Q: The target is a SUEL-type lectin domain-containing protein from Brassica, with this sequence: MGGNPSLVSFQTTRVGSVCANVYEKTIIELSCNRKPISAIKFASFGNPDGNCGSFEKGTCESSKNTVDILTQECVGKEKCSIDVSTEKFGAPDCSGATRRLAVEAIC

The starting minibinder is: GSSAEEEWRDPLQAYKNNLTIAKNLGSEELYQKYMAIIQRMQALGPGVDLEAIEDEVIPIARELVAALKAKKAS

A: Every structure and outcome here is a computed prediction, with nothing measured in a lab.

Q: What happens with p.Asp10Tyr and p.Ala14Tyr? Both lie in the binder's first helix, where Asp10 forms a salt bridge with target Lys41 and Ala14 nestles against target Ala39, Lys41 and Ile106.

A: Predicted affinity decreases sharply, and the binder can no longer be placed reliably. Losing the charge pair or crowding a tight site with a ring could each be responsible.

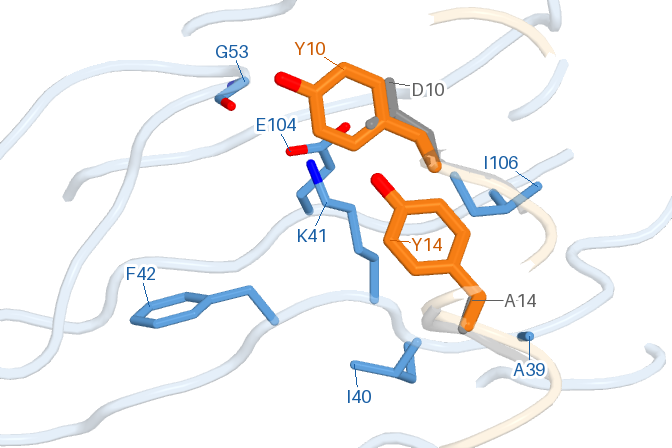
p.Ala14Tyr and p.Asp10Tyr are laid onto the earlier pose near target Ala39, Lys41 and Ile106, with old side chains gray, new ones orange and target residues blue. Throughout, dashed lines are the polar contacts of just the one model drawn; the description keeps to bonds found in a majority of the models.

Q: What about p.Ala14Glu with p.Lys72Ile? Ala14 has that same snug site, while binder Lys72, in the third helix, only grazes target Gln72.

A: This variant also brings a large decrease in predicted affinity, with no trustworthy pose. A charged group where a methyl fitted is the likelier cause, though the replacements are not separated.

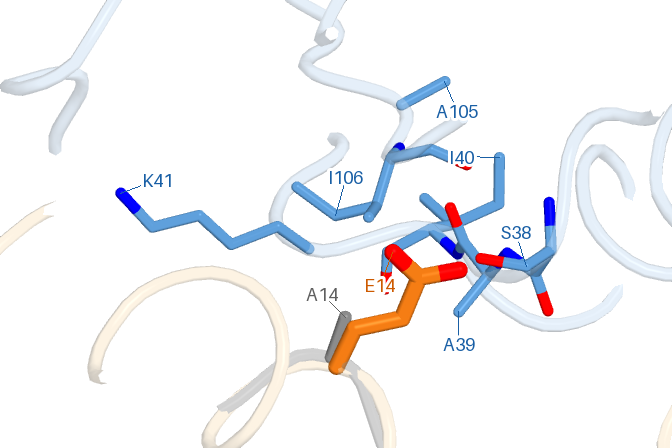
p.Ala14Glu is overlaid on the earlier pose beside target Ala39, Lys41 and Ile106.

Q: And p.Asn18Leu? This first-helix asparagine lightly brushes target Ser38, Ala39 and Thr71.

A: Predicted affinity decreases. Leucine rests against target Ala39, but binder Leu68 loses its contact with target Thr71, so the new packing may come at the expense of the fit nearby.

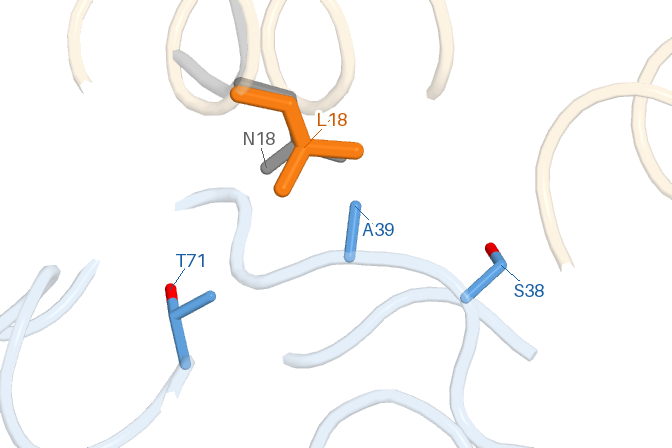
p.Asn18Leu is shown with target Ser38, Ala39 and Thr71.

Q: Binder Glu7, in the first helix, makes a salt bridge with target Arg14. How does p.Glu7Arg fare?

A: Predicted affinity is essentially unchanged, and the replacement is not kept. The arginine merely skims target Val15. The lost bridge appears dispensable, perhaps because exposed charge pairs gain little over being surrounded by water.

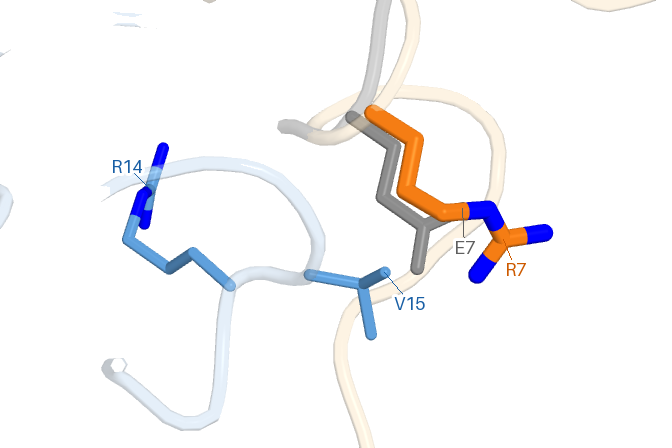
p.Glu7Arg appears beside target Arg14 and Val15.

Q: What do p.Glu51Asp and p.Glu54Lys do in the third helix? Glu51 has no lasting target contact, and Glu54 pairs with target Lys35.

A: Predicted affinity increases, making this the best design so far, and both replacements carry forward. Asp51 stays clear of the target. Lys54 hydrogen-bonds to the backbone of target Pro36 and Cys107 and lies against Ser38 and Cys107. Its long chain and terminal amine plausibly suit those backbone oxygens, though this variant cannot assign the credit.

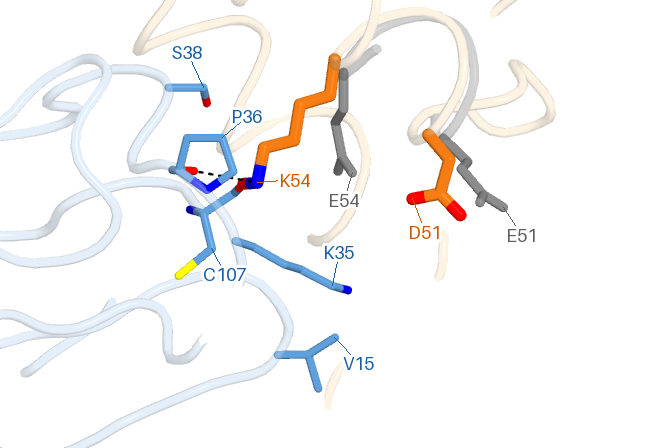
p.Glu54Lys and p.Glu51Asp are shown with target Lys35, Pro36, Ser38 and Cys107.

Q: On that design, what follows from p.Asn18Asp and p.Leu68Met? Asn18 is in faint contact with target Ser38 and Ala39, and Leu68, in the third helix, leans on target Thr71 and Gln72.

A: There is a steep decrease in predicted affinity, and no dependable pose emerges. Putting a charge at position 18, near uncharged target residues, may be costly, but the methionine cannot be excluded here.

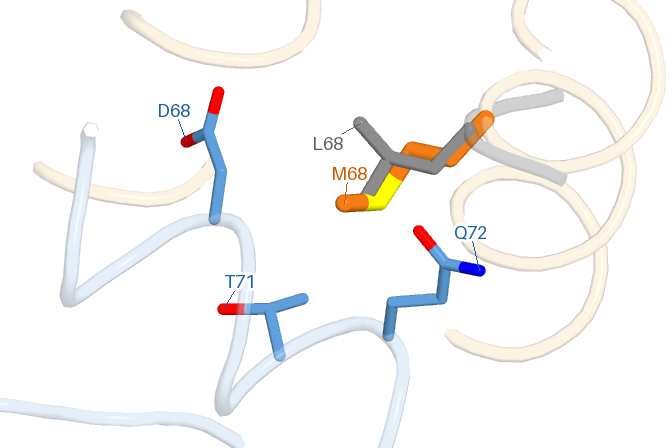
p.Leu68Met is superimposed on the earlier pose near target Asp68, Thr71 and Gln72.

Q: Ser2, in the binder's opening loop, sits against target Val15. What does p.Ser2Gly do?

A: It decreases predicted affinity. Glycine only brushes target Arg14, although binder Tyr15 gains a hydrogen bond to target Ser38. Removing the side chain probably loosens the loop's hold on target Val15.

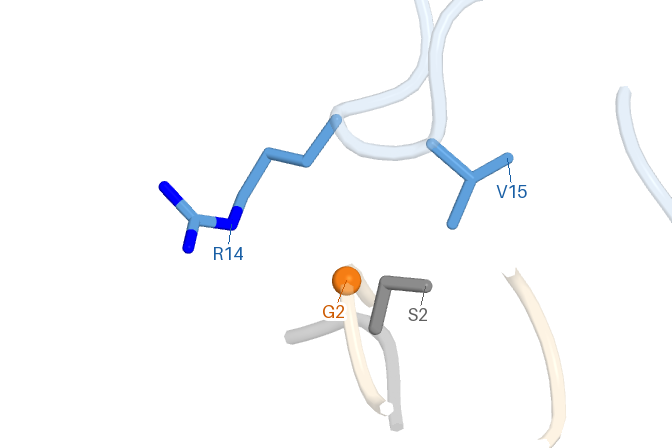
p.Ser2Gly is drawn with target Arg14 and Val15.

Q: How about p.Ala14Asp alone, where alanine meets target Ala39, Lys41 and Ile106?

A: Predicted affinity decreases greatly, and the binder's position becomes uncertain. This time position 14 is the only change. Together with the tyrosine and glutamate variants, it suggests a site with room for only a small, uncharged side chain, despite the positive target Lys41 nearby.

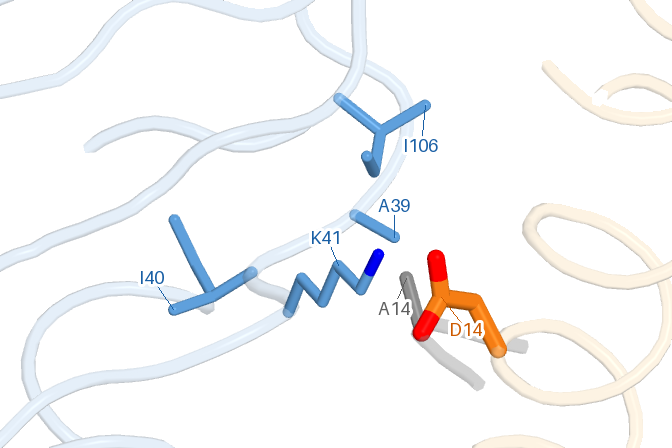
p.Ala14Asp is shown among target Ala39, Ile40, Lys41 and Ile106.

Q: Binder Asn17, in the first helix, hydrogen-bonds to the backbone of target Ile40 and Lys41. What comes of p.Asn17Val?

A: Predicted affinity increases, and Val17 joins the best design so far. Valine makes only light contact with target Ile40, Lys41 and Val67. Binder Gln13 gains a hydrogen bond to target Lys41 and binder Leu68 reaches target Asp68, while packing is lost between binder Asp10 and target Lys41, and between binder Ala14 and target Ala39. The helices may settle more favorably, and asparagine's hydrogen bonds may not have repaid the cost of shedding water.

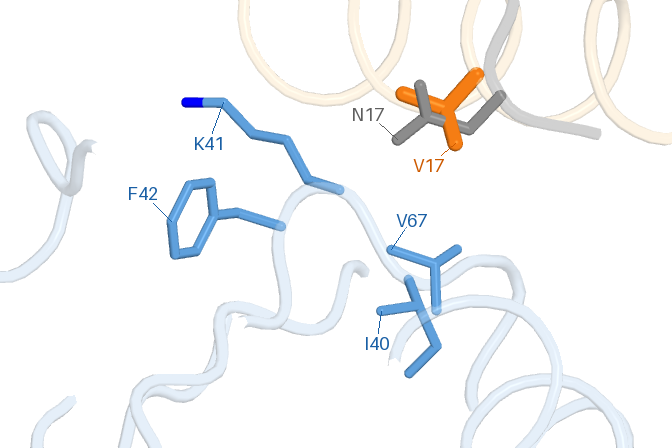
p.Asn17Val is shown with target Ile40, Lys41 and Val67.

Q: Binder Leu68 now lies against Asp68, Thr71 and Gln72 on a target helix. What is the effect of p.Leu68Trp?

A: A large decrease in predicted affinity. Tryptophan keeps target Asp68 and Gln72 but loses Thr71, and extra packing of binder Asp10 on target Lys41 and binder Arg62 on target Gly76 does not compensate. The broad, rigid ring probably fits this surface poorly.

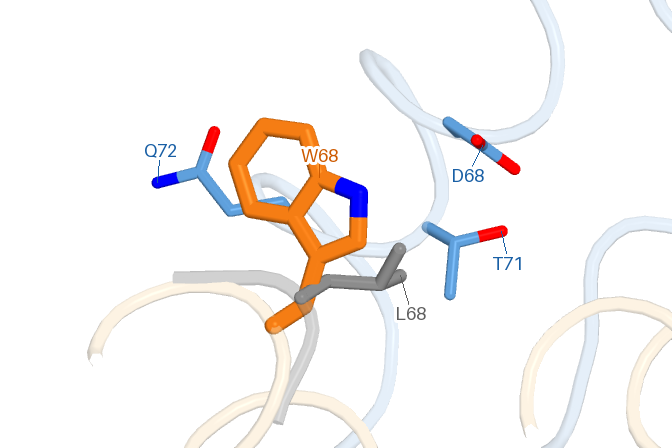
p.Leu68Trp faces target Asp68, Thr71 and Gln72.

Q: And p.Glu6Asn with p.Arg62Gln? Glu6, in the first helix, forms a salt bridge with target Arg14, and Arg62, in the third, hydrogen-bonds to the backbone of target Gly76.

A: Predicted affinity holds about level, so neither is adopted. Asn6 hardly reaches target Arg14, and Gln62 makes no persistent contact. Both original interactions seem to contribute little, unless the effects cancel.

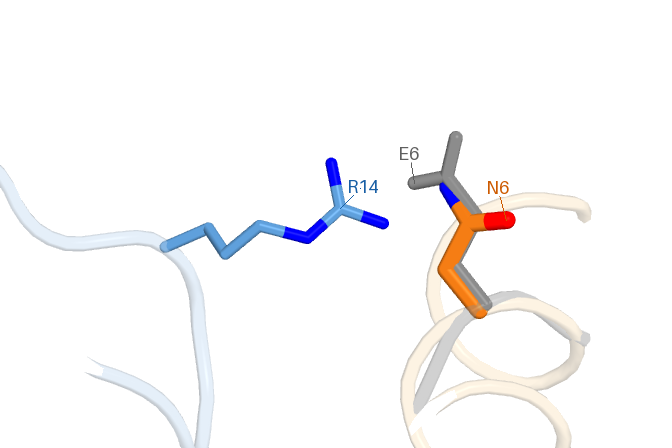
p.Glu6Asn is drawn next to target Arg14.

Q: What about p.Leu68Met with p.Lys72Val? Leu68 covers target Asp68, Thr71 and Gln72, while Lys72 just grazes target Gln72.

A: Predicted affinity stays much the same, and the best design so far stands. Methionine preserves leucine's contacts, valine remains marginal, and binder Arg62 adds packing against target Gly76. A flexible nonpolar chain seems acceptable at 68, which points toward p.Asn18Asp in the earlier methionine variant, although the surrounding sequence differs.

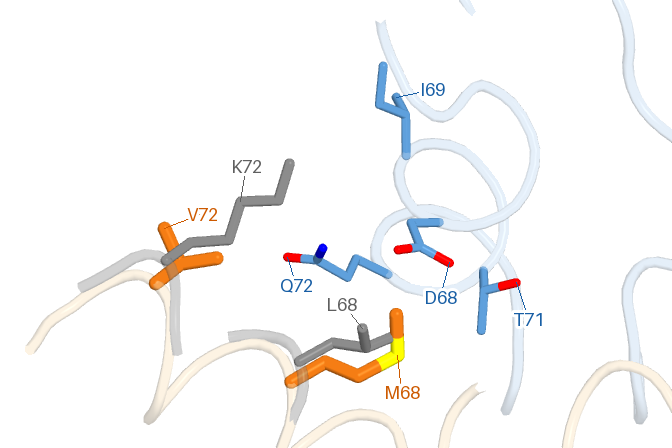
p.Leu68Met and p.Lys72Val are shown with target Asp68, Thr71 and Gln72.

Q: What if p.Val17Asn and p.Lys54Glu restore the starting residues? Val17 lightly touches target Ile40, Lys41 and Val67, and Lys54 lies against target Cys107, hydrogen-bonding to its backbone.

A: Predicted affinity decreases markedly. Asn17 regains its backbone hydrogen bonds, Glu54 pairs with target Lys35 again, and the neighboring shifts that came with valine reverse. Asp51 is still present, so it seems unable to sustain the gains alone.

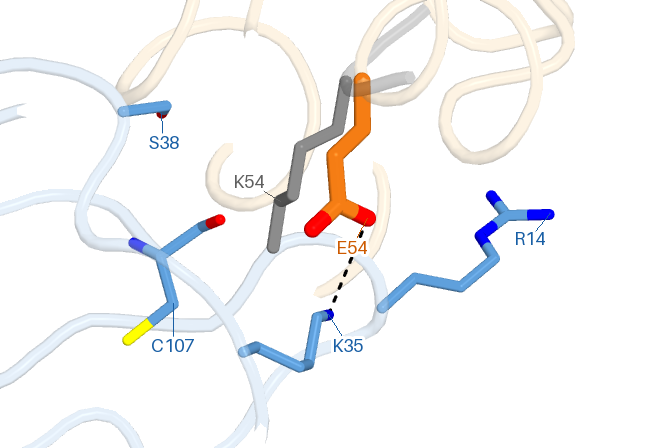
p.Lys54Glu is shown with target Arg14, Lys35, Ser38 and Cys107.

Q: And p.Lys54Glu by itself, replacing the lysine that touches target Cys107?

A: Predicted affinity decreases, though less than with both reversions. Glutamate bridges to target Lys35 but gives up Cys107, probably because it cannot donate a hydrogen bond to the backbone. This isolates a benefit from Lys54, and the milder loss supports a separate one from Val17.

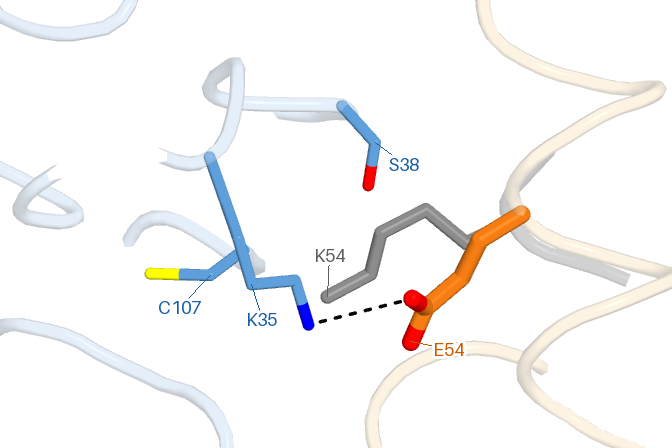
p.Lys54Glu sits near target Lys35, Ser38 and Cys107.

Q: Ile58, in the binder's third helix, rests on target Pro36 and Ser38. How does p.Ile58Trp do?

A: Predicted affinity decreases. Tryptophan touches target Pro36 and Gly76 but leaves Ser38, and binder Arg62 loses its hydrogen bond to target Gly76. Since that bond looked expendable earlier, the ring's poorer fit is the likelier explanation.

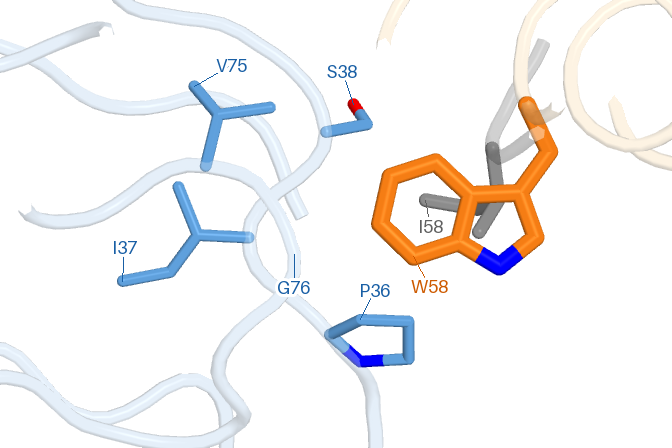
p.Ile58Trp is drawn with target Pro36, Ser38 and Gly76.

Q: What happens with p.Gln13Asp and p.Leu68His? Gln13, in the first helix, lies along target Lys41 and hydrogen-bonds to it, while Leu68 contacts target Asp68, Thr71 and Gln72.

A: The pair decreases predicted affinity. The shorter Asp13 scarcely reaches target Lys41, despite their opposite charges. His68 hydrogen-bonds to target Asp68 and still packs there and on Gln72, but loses Thr71, as tryptophan did. Either loss could account for the result.

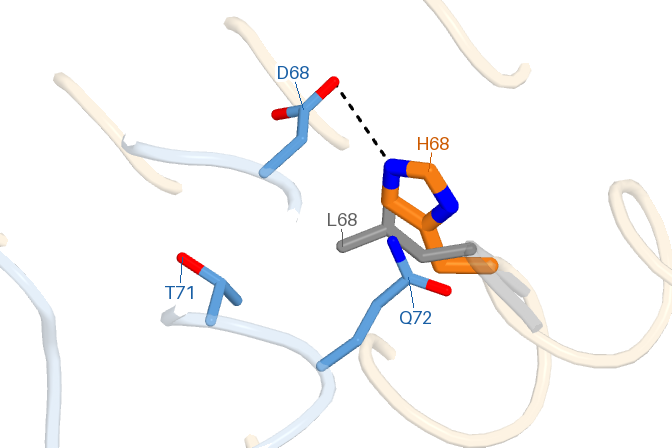
p.Leu68His appears with target Asp68, Thr71 and Gln72.

Q: And p.Tyr15Leu with p.Leu68Tyr? Tyr15, in the first helix, hydrogen-bonds to target Ser38 and rests on Ala39, and Leu68 again starts against target Asp68, Thr71 and Gln72.

A: Predicted affinity decreases severely, leaving no credible pose. Leucine lacks a hydroxyl to offer target Ser38, and tyrosine puts another ring at 68. Both are plausible causes, and their shares are unknown.

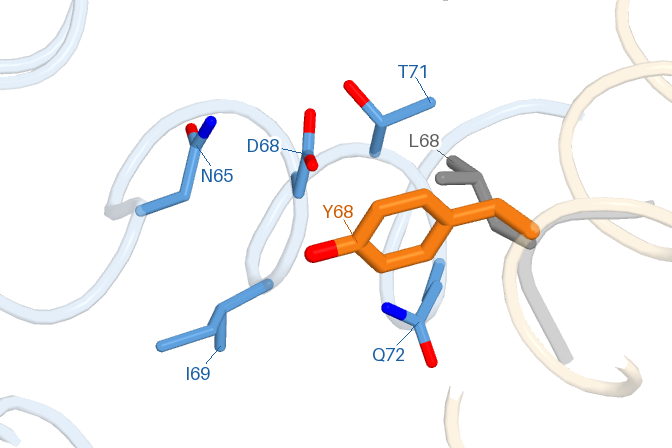
p.Leu68Tyr is laid over the earlier pose beside target Asp68, Thr71 and Gln72.

Q: Binder Val57, in the third helix, has only a glancing contact with target Ser38. What does p.Val57Tyr do?

A: It produces a large decrease in predicted affinity. Tyrosine gains a hydrogen bond to the backbone of target Ser38, so the contacts do not explain the loss. Its bulk may disturb the binder's own packing.

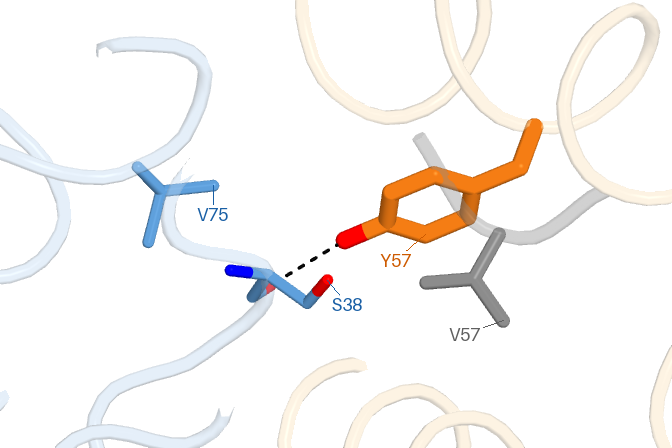
p.Val57Tyr is shown with target Ser38 and Val75.

Q: Which design is best overall?

A: The one carrying p.Asn17Val, p.Glu51Asp and p.Glu54Lys. Its interface is confidently modelled, and its predicted affinity is far above that of the starting design.

Its sequence is: GSSAEEEWRDPLQAYKVNLTIAKNLGSEELYQKYMAIIQRMQALGPGVDLDAIKDEVIPIARELVAALKAKKAS

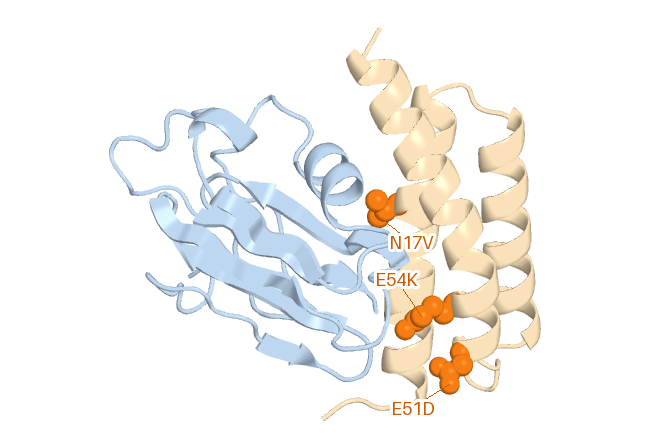
The final complex shows the target in pale blue and the binder in pale orange, with side chains that differ from the start as orange spheres.

Q: What does this target want from a binder?

A: The predictions favor a close fit by the first and third helices. In the first, they favor a small, uncharged Ala14 against target Lys41 and Ile106, valine over asparagine at 17, and retaining Asn18. Binder Asp10 and Gln13 engage target Lys41, and binder Tyr15 engages target Ser38, though these positions changed only in paired variants. In the opening loop, serine at 2 is preferred to glycine beside target Val15.

In the third helix, they favor Lys54 reaching the backbone of target Cys107, compact nonpolar residues at 57 and 58, and leucine or possibly methionine at 68 against the target helix bearing Thr71. Binder Val65 and Lys69 also touch that helix but are untested. Binder positions 6, 7, 62 and 72 appear more forgiving.

The predictions argue against charge or bulk at 14, glutamate at 54, and aromatic rings at 57, 58 and 68. They also caution against judging a replacement by its salt bridges or hydrogen bonds alone, since adding one can accompany a decrease in predicted affinity.